A glutamate on a strand, just ahead of a loop carrying two consecutive prolines, marks the site studied here on a TIGR03067 domain-containing protein from Rhodanobacter.

Target sequence: MPHTHDTFAADASARDLAALQGTWEQVDFEENGVANPPDIHGAPGAITVIRGQHFEVRTIEGGLLLEGSFEIDASATPKAITWTDSMGSDAGKPLPAIYTLDGDRFVFIASDEGMPRPQVFRTTQGQTMRSFVRK

Starting design, a helical minibinder of 82 residues: ETEMEKALKPLYRKIYRLARAYWEIKRNPDAEDYEEMLEELREKFRDAKEFLDYIAEEGIIPPSLAKKVYERHMKEVYEEFV

Backbone model:
């Protein structure tokens, strides 16, 4: 039977969702056009755990820094991810983003609420980019 | 580099150093100068917040951006400690 375009999109997103599962260490961070050292929310080596469509960001000591959910569309160009935090100043607000996922490396760039989804992996005002390696 | 980037770069570096210092001090609560070190750090966090507010007042960054920078990078430590 011929595939529909939606069937190919679902297959691609399912593969990327499976590949996103696990534990990620943030290794790079850029915001508002400024490259910065790794995340300053706490201890070095903050860890992101993805389970299903849920994420948690914790310190190495286990303290919760952030959590929420996400949805992806791997058929988009660039591939799209939308983050929704469950806590903090952006709680409940969908944050539009794009991503790349290449084996053990994951990068996303997100816009602040109410701004257009990014189109390139370089921040301007109102955008945050984070890079991760798989642990 | 834009004026915003010129102001934000040193501010981000300062916030990063202060946050690391805070966590390092907190890891050793039995240190002889623990409370003195914390009080000196409080003053430096206040200075960083004052600088952030200043660049927003001067129009170097929008006030909404200043709020986001505070919430993302300072608020957790500042409200617990300062």
């Amino acid at each position: 039977m011929p595939h529909t375009h939606d069937t190919f999109a679902a297959d691609a997103s399912a593969r990327d969702l499976a590949a996103l599962q696990g534990t990620w260490e943030q290794v790079d961070f850029e915001e508002n056009g400024v490259a910065n050292p790794p995340d300053i929310h706490g201890a070095p080596g903050a860890i992101t755990v993805i389970r299903g469509q849920h994420f948690e960001v914790r310190t190495i000591e286990g303290g919760l820094l952030l959590e929420g959910s996400f949805e992806i569309d791997a058929s988009a160009t660039p591939k799209a991810i939308t983050w929704t935090d469950s806590m903090g100043s952006d709680a409940g607000k969908p944050l539009p983003a794009i991503y790349t996922l290449d084996g053990d490396r994951f990068v996303f760039i997100a816009s602040d609420e109410g701004m257009p989804r990014p189109q390139v992996f370089r921040t301007t005002q109102g955008q945050t980019m984070r890079s991760f390696v798989r642990k | 580099e834009t004026e915003m980037e010129k102001a934000l770069k040193p501010l981000y570096r300062k916030i990063y150093r202060l946050a690391r210092a805070y966590w390092e001090i907190k890891r050793n609560p039995d240190a002889e100068d623990y409370e003195e070190m914390l009080e000196e750090l409080r003053e430096k966090f206040r200075d960083a917040k004052e600088f952030l507010d200043y660049i927003a007042e001067e129009g170097i960054i929008p006030p909404s951006l200043a709020k986001k920078v505070y919430e993302r990078h300072m608020k957790e430590v500042y409200e617990e400690f300062v």

That glutamate is the target's E31. Every structure and binding effect described here was computed, and none was measured. Each mutant was made from the running best, initially the starting design, and compared with it.

## Mutant 1: E76→D

Carrying E76→D, the binder was predicted to bind like the running best. The mutation shortened an acidic side chain in helix 3 while preserving its charge. Neither design could be placed reliably on the target, and the starting design was kept.

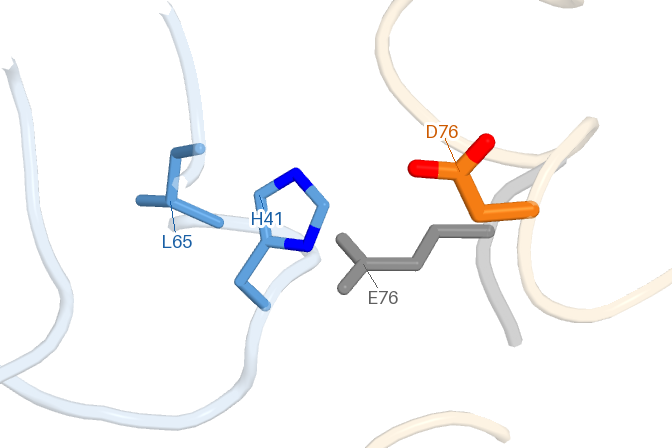
E76→D is shown with target H41 and L65, with the old side chain gray, the new one orange and target residues blue. Only one of the repeated predictions is pictured each time, with dashes for its possible hydrogen bonds; a bond that most other predictions lack is treated as absent in the text.

## Mutant 2: E76→L

With E76→L applied, binding was expected to go down. The same position traded its charge for a hydrophobic side chain, but without a trustworthy pose, no contact could explain the decline.

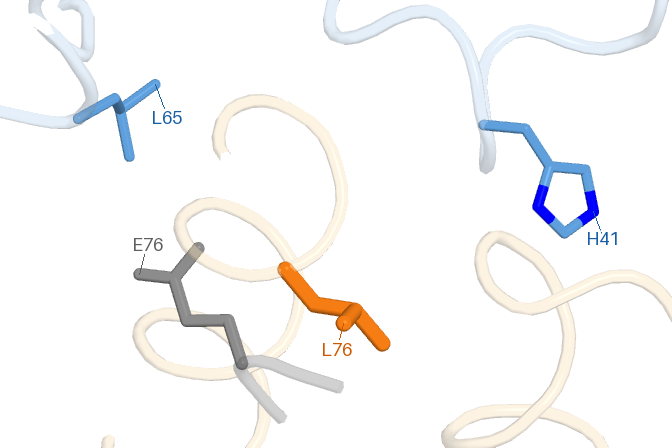
E76→L is shown with target H41 and L65.

## Mutant 3: Y12→H + R20→K + R27→H

Y12→H + R20→K + R27→H left the binder holding the target less tightly, as modelled. In helix 1, a tyrosine ring shrank and two arginines were replaced, one by a mostly neutral histidine. The binding mode remained unresolved.

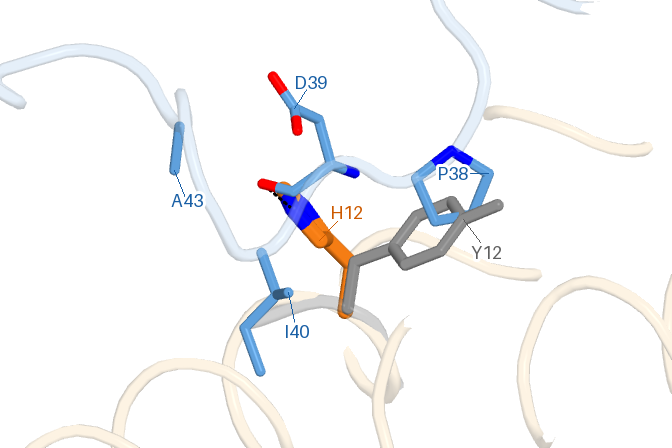
Y12→H is shown with target P38, D39, I40 and A43, the old binder overlaid on the new pose.

## Mutant 4: E5→Y + H73→Y + E76→P

Carrying E5→Y + H73→Y + E76→P, the binder was predicted to bind worse than the running best. Helices 1 and 3 each gained a tyrosine. Proline lacks a backbone amide hydrogen and may have disturbed helix 3, though there were no dependable contacts to interpret.

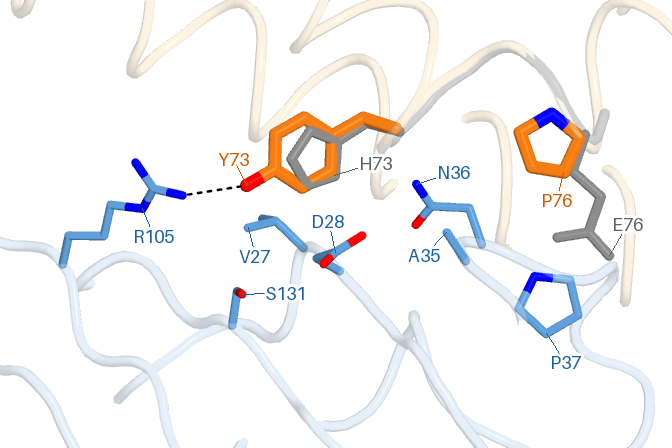
H73→Y + E76→P is shown with target D28, N36, P37 and R105, the old binder overlaid on the new pose.

## Mutant 5: E5→S + A19→P + R72→Q

When E5→S + A19→P + R72→Q was applied, computed binding fell. Helices 1 and 3 each lost a charge, and a proline entered helix 1. A distorted helix was one possible cause, but the pose was again uncertain.

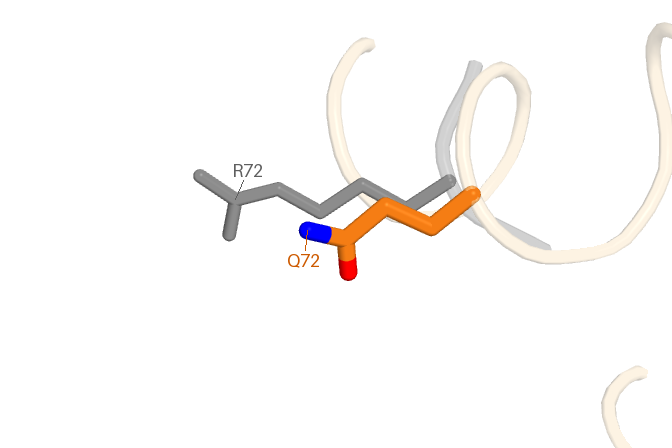
R72→Q is shown with the old binder overlaid on the new pose and no target residue near enough to draw.

## Mutant 6: M4→K + R20→F + W23→Y

M4→K + R20→F + W23→Y loosened the binder's predicted hold on the target. Helix 1 gained a charge near its start, lost one further along and exchanged tryptophan for a smaller aromatic. No credible interface emerged to show which mattered.

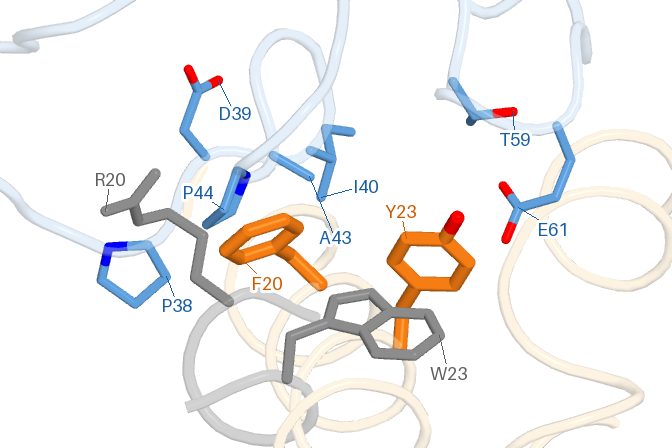
R20→F + W23→Y is shown with target I40, A43, T59 and E61, the old binder overlaid on the new pose.

## Mutant 7: R20→K + V69→P + E76→L

Bearing R20→K + V69→P + E76→L, the binder was expected to bind worse than the running best. Position 20 stayed positive. E76→L had already been unfavorable alone, and proline may have strained helix 3, but the contacts remained unknown.

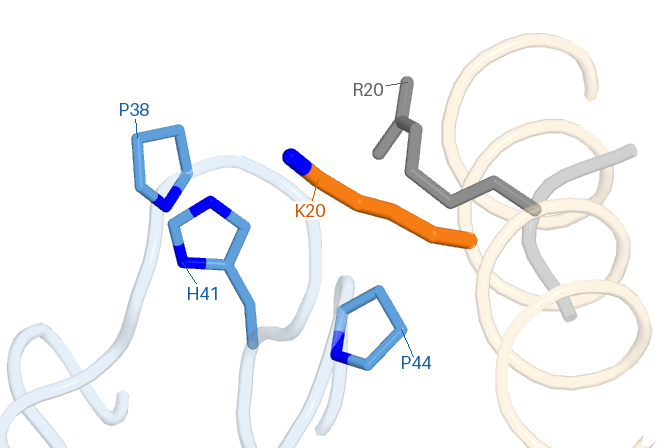
R20→K is shown with target P38, H41 and P44.

## Mutant 8: L8→Y + R20→L + H73→M

With L8→Y + R20→L + H73→M in place, modelled binding dropped. Helix 1 gained an aromatic ring, and polar side chains in helices 1 and 3 became hydrophobic. The unsettled pose offered no explanation, and the starting design remained the running best.

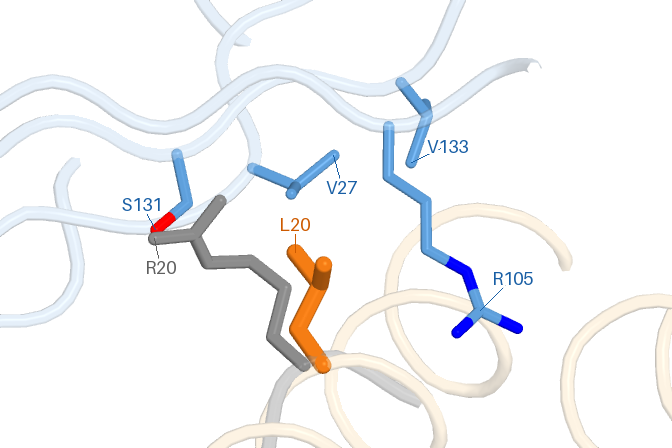
R20→L is shown with target V27, R105, S131 and V133, the old binder overlaid on the new pose.

## Mutant 9: E5→Q + A19→N + V69→L

E5→Q + A19→N + V69→L was predicted to leave the binder holding the target more tightly, and all three mutations were carried forward. A well-defined pose appeared. In helix 1, Q5 rested against target G33 and N19 grazed target G42, while L69 in helix 3 brushed target E31 and N32. Removing a negative charge may have suited this acidic site, but no mutation was tested alone.

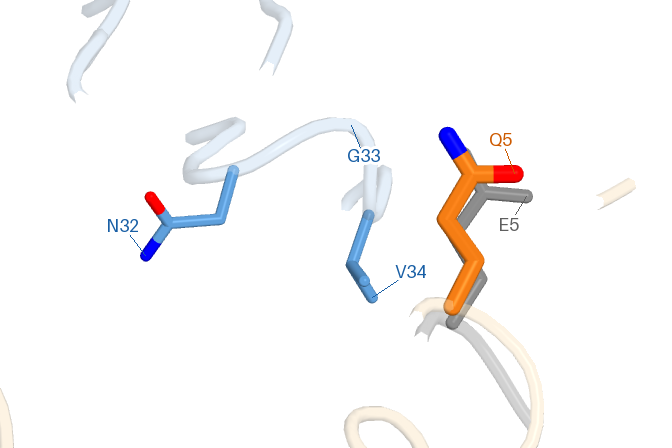
E5→Q is shown with target N32, G33 and V34.

## Mutant 10: R27→A + L69→K + R72→E

Carrying R27→A + L69→K + R72→E, the binder was predicted to bind far worse than the running best. R27 had formed a salt bridge with target E61, and R72 with target D90 and D112, whereas L69 had made only glancing contact. The defined pose vanished, plausibly because one positive charge was removed and the other reversed beside the target's carboxylates.

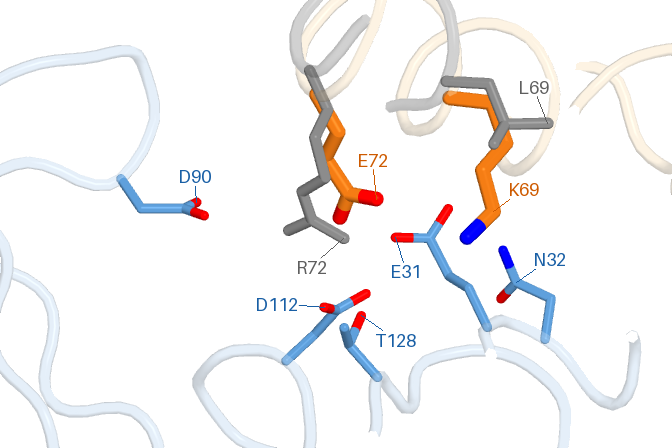
L69→K + R72→E is shown on the earlier pose with target E31, N32, D90 and D112.

## Mutant 11: Y12→N

When Y12→N was applied, computed binding fell steeply. Y12 had hydrogen-bonded to target E31 and N32 while lying against target E31 and V34. Asparagine can also form hydrogen bonds, but it presumably lacked the reach and the broad ring surface, and the binder lost its clear placement.

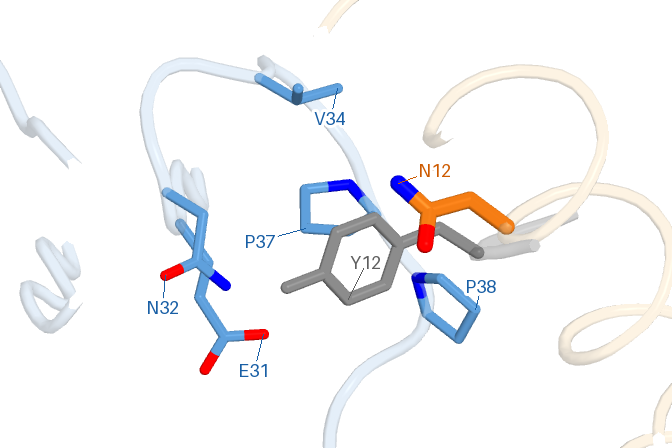
Y12→N is shown with target E31, N32, V34 and P37.

## Mutant 12: Q5→F + L8→F + R27→E

Q5→F + L8→F + R27→E left the binder holding far less tightly in the prediction. Q5 and L8 had fitted against target G33 and V34, where phenylalanines may have been too bulky. Glutamate at position 27 probably repelled the arginine's former partner, target E61. No reliable pose survived to distinguish these explanations.

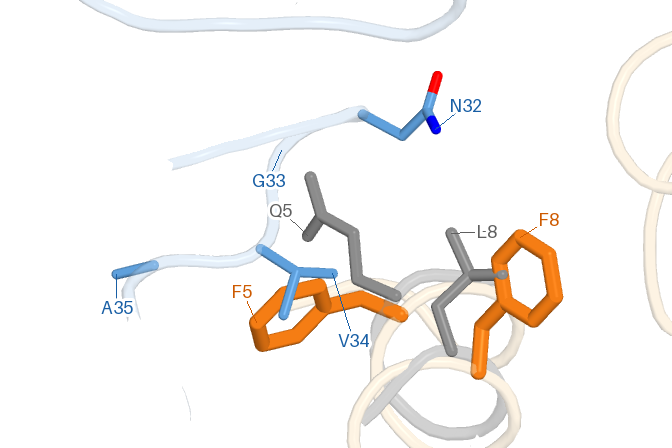
Q5→F + L8→F is shown on the earlier pose with target N32, G33, V34 and A35.

## Mutant 13: Y12→F + Y16→Q + W23→Y

Bearing Y12→F + Y16→Q + W23→Y, the binder was expected to bind worse than the running best. Along helix 1, Y12 lost the hydroxyl that could bond to target E31 and N32. Y16 lost the ring that had met target D39 and I40, and W23, which had lain against target T59 and L65, became smaller. The pose turned uncertain, with no single cause isolated.

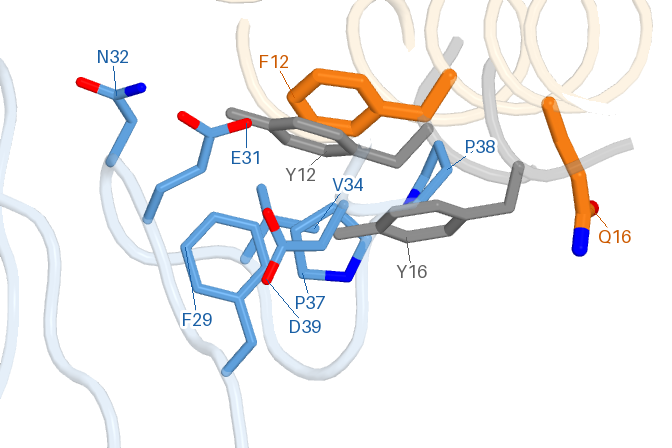
Y12→F + Y16→Q is shown with target E31, N32, V34 and D39.

## Mutant 14: K44→L

With K44→L applied, predicted binding rose sharply, and this mutant became the running best. Neither side chain at this helix 2 position made lasting contact with the target. Elsewhere, binder N19 settled against target H41, and binder W23 gained a hydrogen bond to that histidine's backbone. The benefit was presumably indirect, perhaps because leucine steadied the helical bundle, but the contacts did not establish a mechanism.

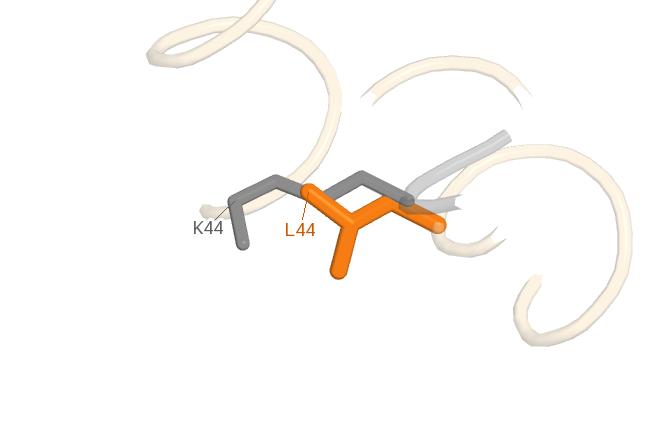
K44→L is shown with no target residue near enough to draw.

## Mutant 15: Y34→R + L65→M + H73→K

Carrying Y34→R + L65→M + H73→K, the binder was predicted to bind worse than the running best. In helix 3, K73 replaced hydrogen bonds to target E31 and H41 with a salt bridge to that glutamate, and M65 retained contact with target Q125 while adding target N32. Binder position 34, in helix 2, had no persistent target contact either way.

Binder Y12 shifted from target N36 to P37, binder Y16 from target D39 to P38, and binder M4 left target Q125. These exchanges did not clearly explain the decline.

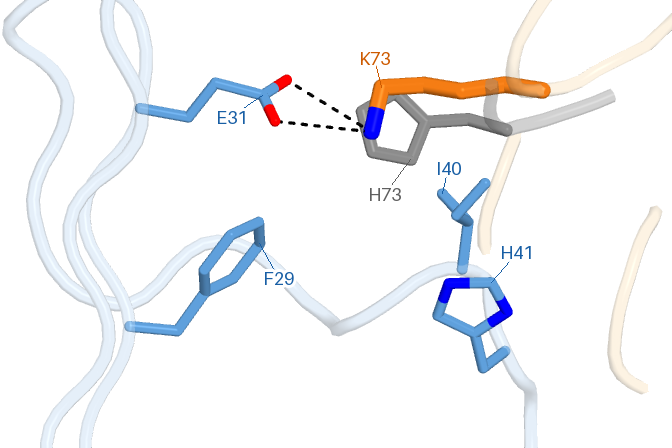
H73→K is shown with target F29, E31, I40 and H41.

## Mutant 16: Y12→F + Y16→K + P62→I

Once Y12→F + Y16→K + P62→I was applied, modelled binding dropped a long way. Y12 again lost its hydroxyl, and Y16 gave up a ring that had touched target P37, D39 and I40. Replacing P62, which had rested on target Q125, may have loosened a binder loop. The pose was no longer dependable, even though a positive charge had been added near an acidic residue.

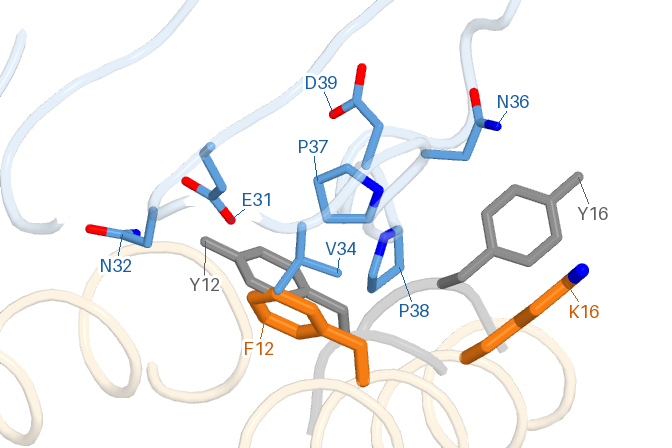
Y12→F + Y16→K is shown with target E31, N32, P37 and D39.

## Mutant 17: R20→N + W23→S + H73→L

R20→N + W23→S + H73→L was computed to leave the binder attached far less tightly. R20 had leaned on target G42, and W23 had covered target G42, A43, T59 and L65, a surface probably too broad for serine. Leucine could not reproduce H73's hydrogen bonds to target E31 and H41. Any of these losses might have cost the binder its defined pose.

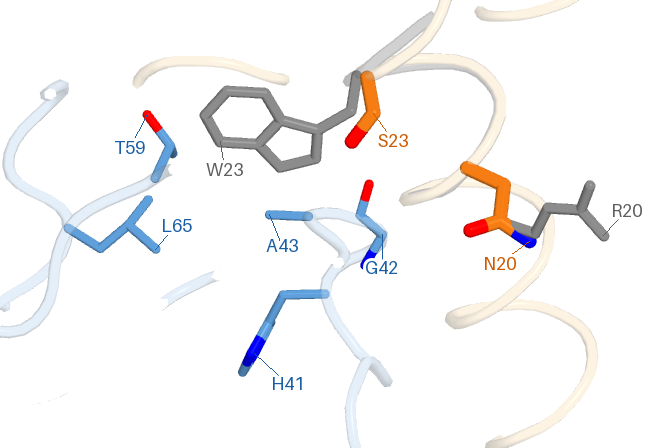
R20→N + W23→S is shown on the earlier pose with target H41, G42, A43, T59 and L65.

## Mutant 18: W23→Y + H73→K + Y78→E

Carrying W23→Y + H73→K + Y78→E, the binder was predicted to bind better than the running best, and all three mutations were kept. Y23 lacked tryptophan's bond to the target H41 backbone but nestled against target I40 and L65. K73 traded histidine's hydrogen bonds for a salt bridge with target E31. Position 78 in helix 3 made no sustained target contact before or after.

Binder Q5 gained a hydrogen bond to the target G33 backbone, and binder Y12 and Y16 reached target P37 and P38. Binder M4, Y12 and N19 released target Q125, N36 and H41, respectively. Both W23→Y and H73→K had appeared in unfavorable mutants, so the gain could be assigned only to the combination.

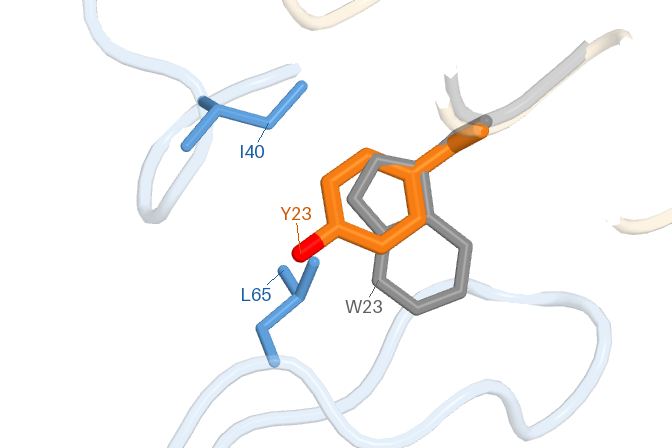
W23→Y is shown with target I40 and L65, the old binder overlaid on the new pose.

## What the predictions favored

Mutant 18 was the overall best, predicted to bind far better than the start. It carried E5→Q + A19→N + W23→Y + K44→L + V69→L + H73→K + Y78→E.

Final sequence: ETEMQKALKPLYRKIYRLNRAYYEIKRNPDAEDYEEMLEELRELFRDAKEFLDYIAEEGIIPPSLAKKLYERKMKEVEEEFV

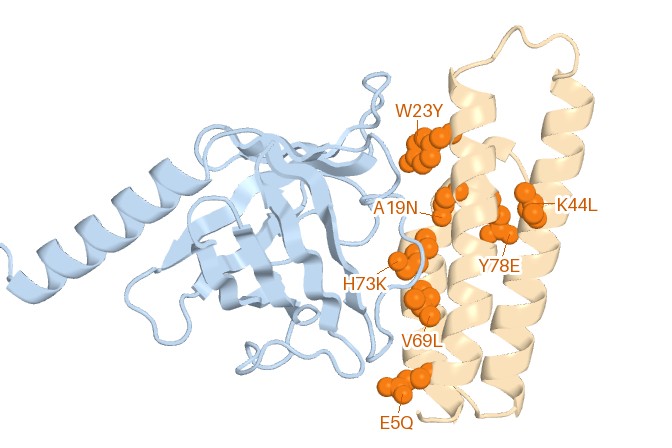
The final complex shows the target in pale blue and the binder in pale orange, with side chains that differ from the start as orange spheres.

The predictions favored an aromatic face on helix 1. The clearest case was tyrosine at binder position 12, hydrogen-bonding to target E31 and N32. Tyrosine at 16 covered target P38 to I40, and tryptophan or tyrosine at 23 met target L65. Neutral Q5 and aliphatic L8 on the binder suited target G33 and V34.

They also favored positive side chains facing the target's acids: binder R27 with target E61, binder R72 with target D90 and D112, and, in the final combination, binder K73 with target E31. Leucine at binder position 44 helped without steadily touching the target.

The predictions argued against replacing Y12 and, on evidence from combined mutations only, against removing the other interface rings, neutralizing or reversing the salt-bridging arginines, placing bulky aromatics at positions 5 and 8, or putting proline within a helix.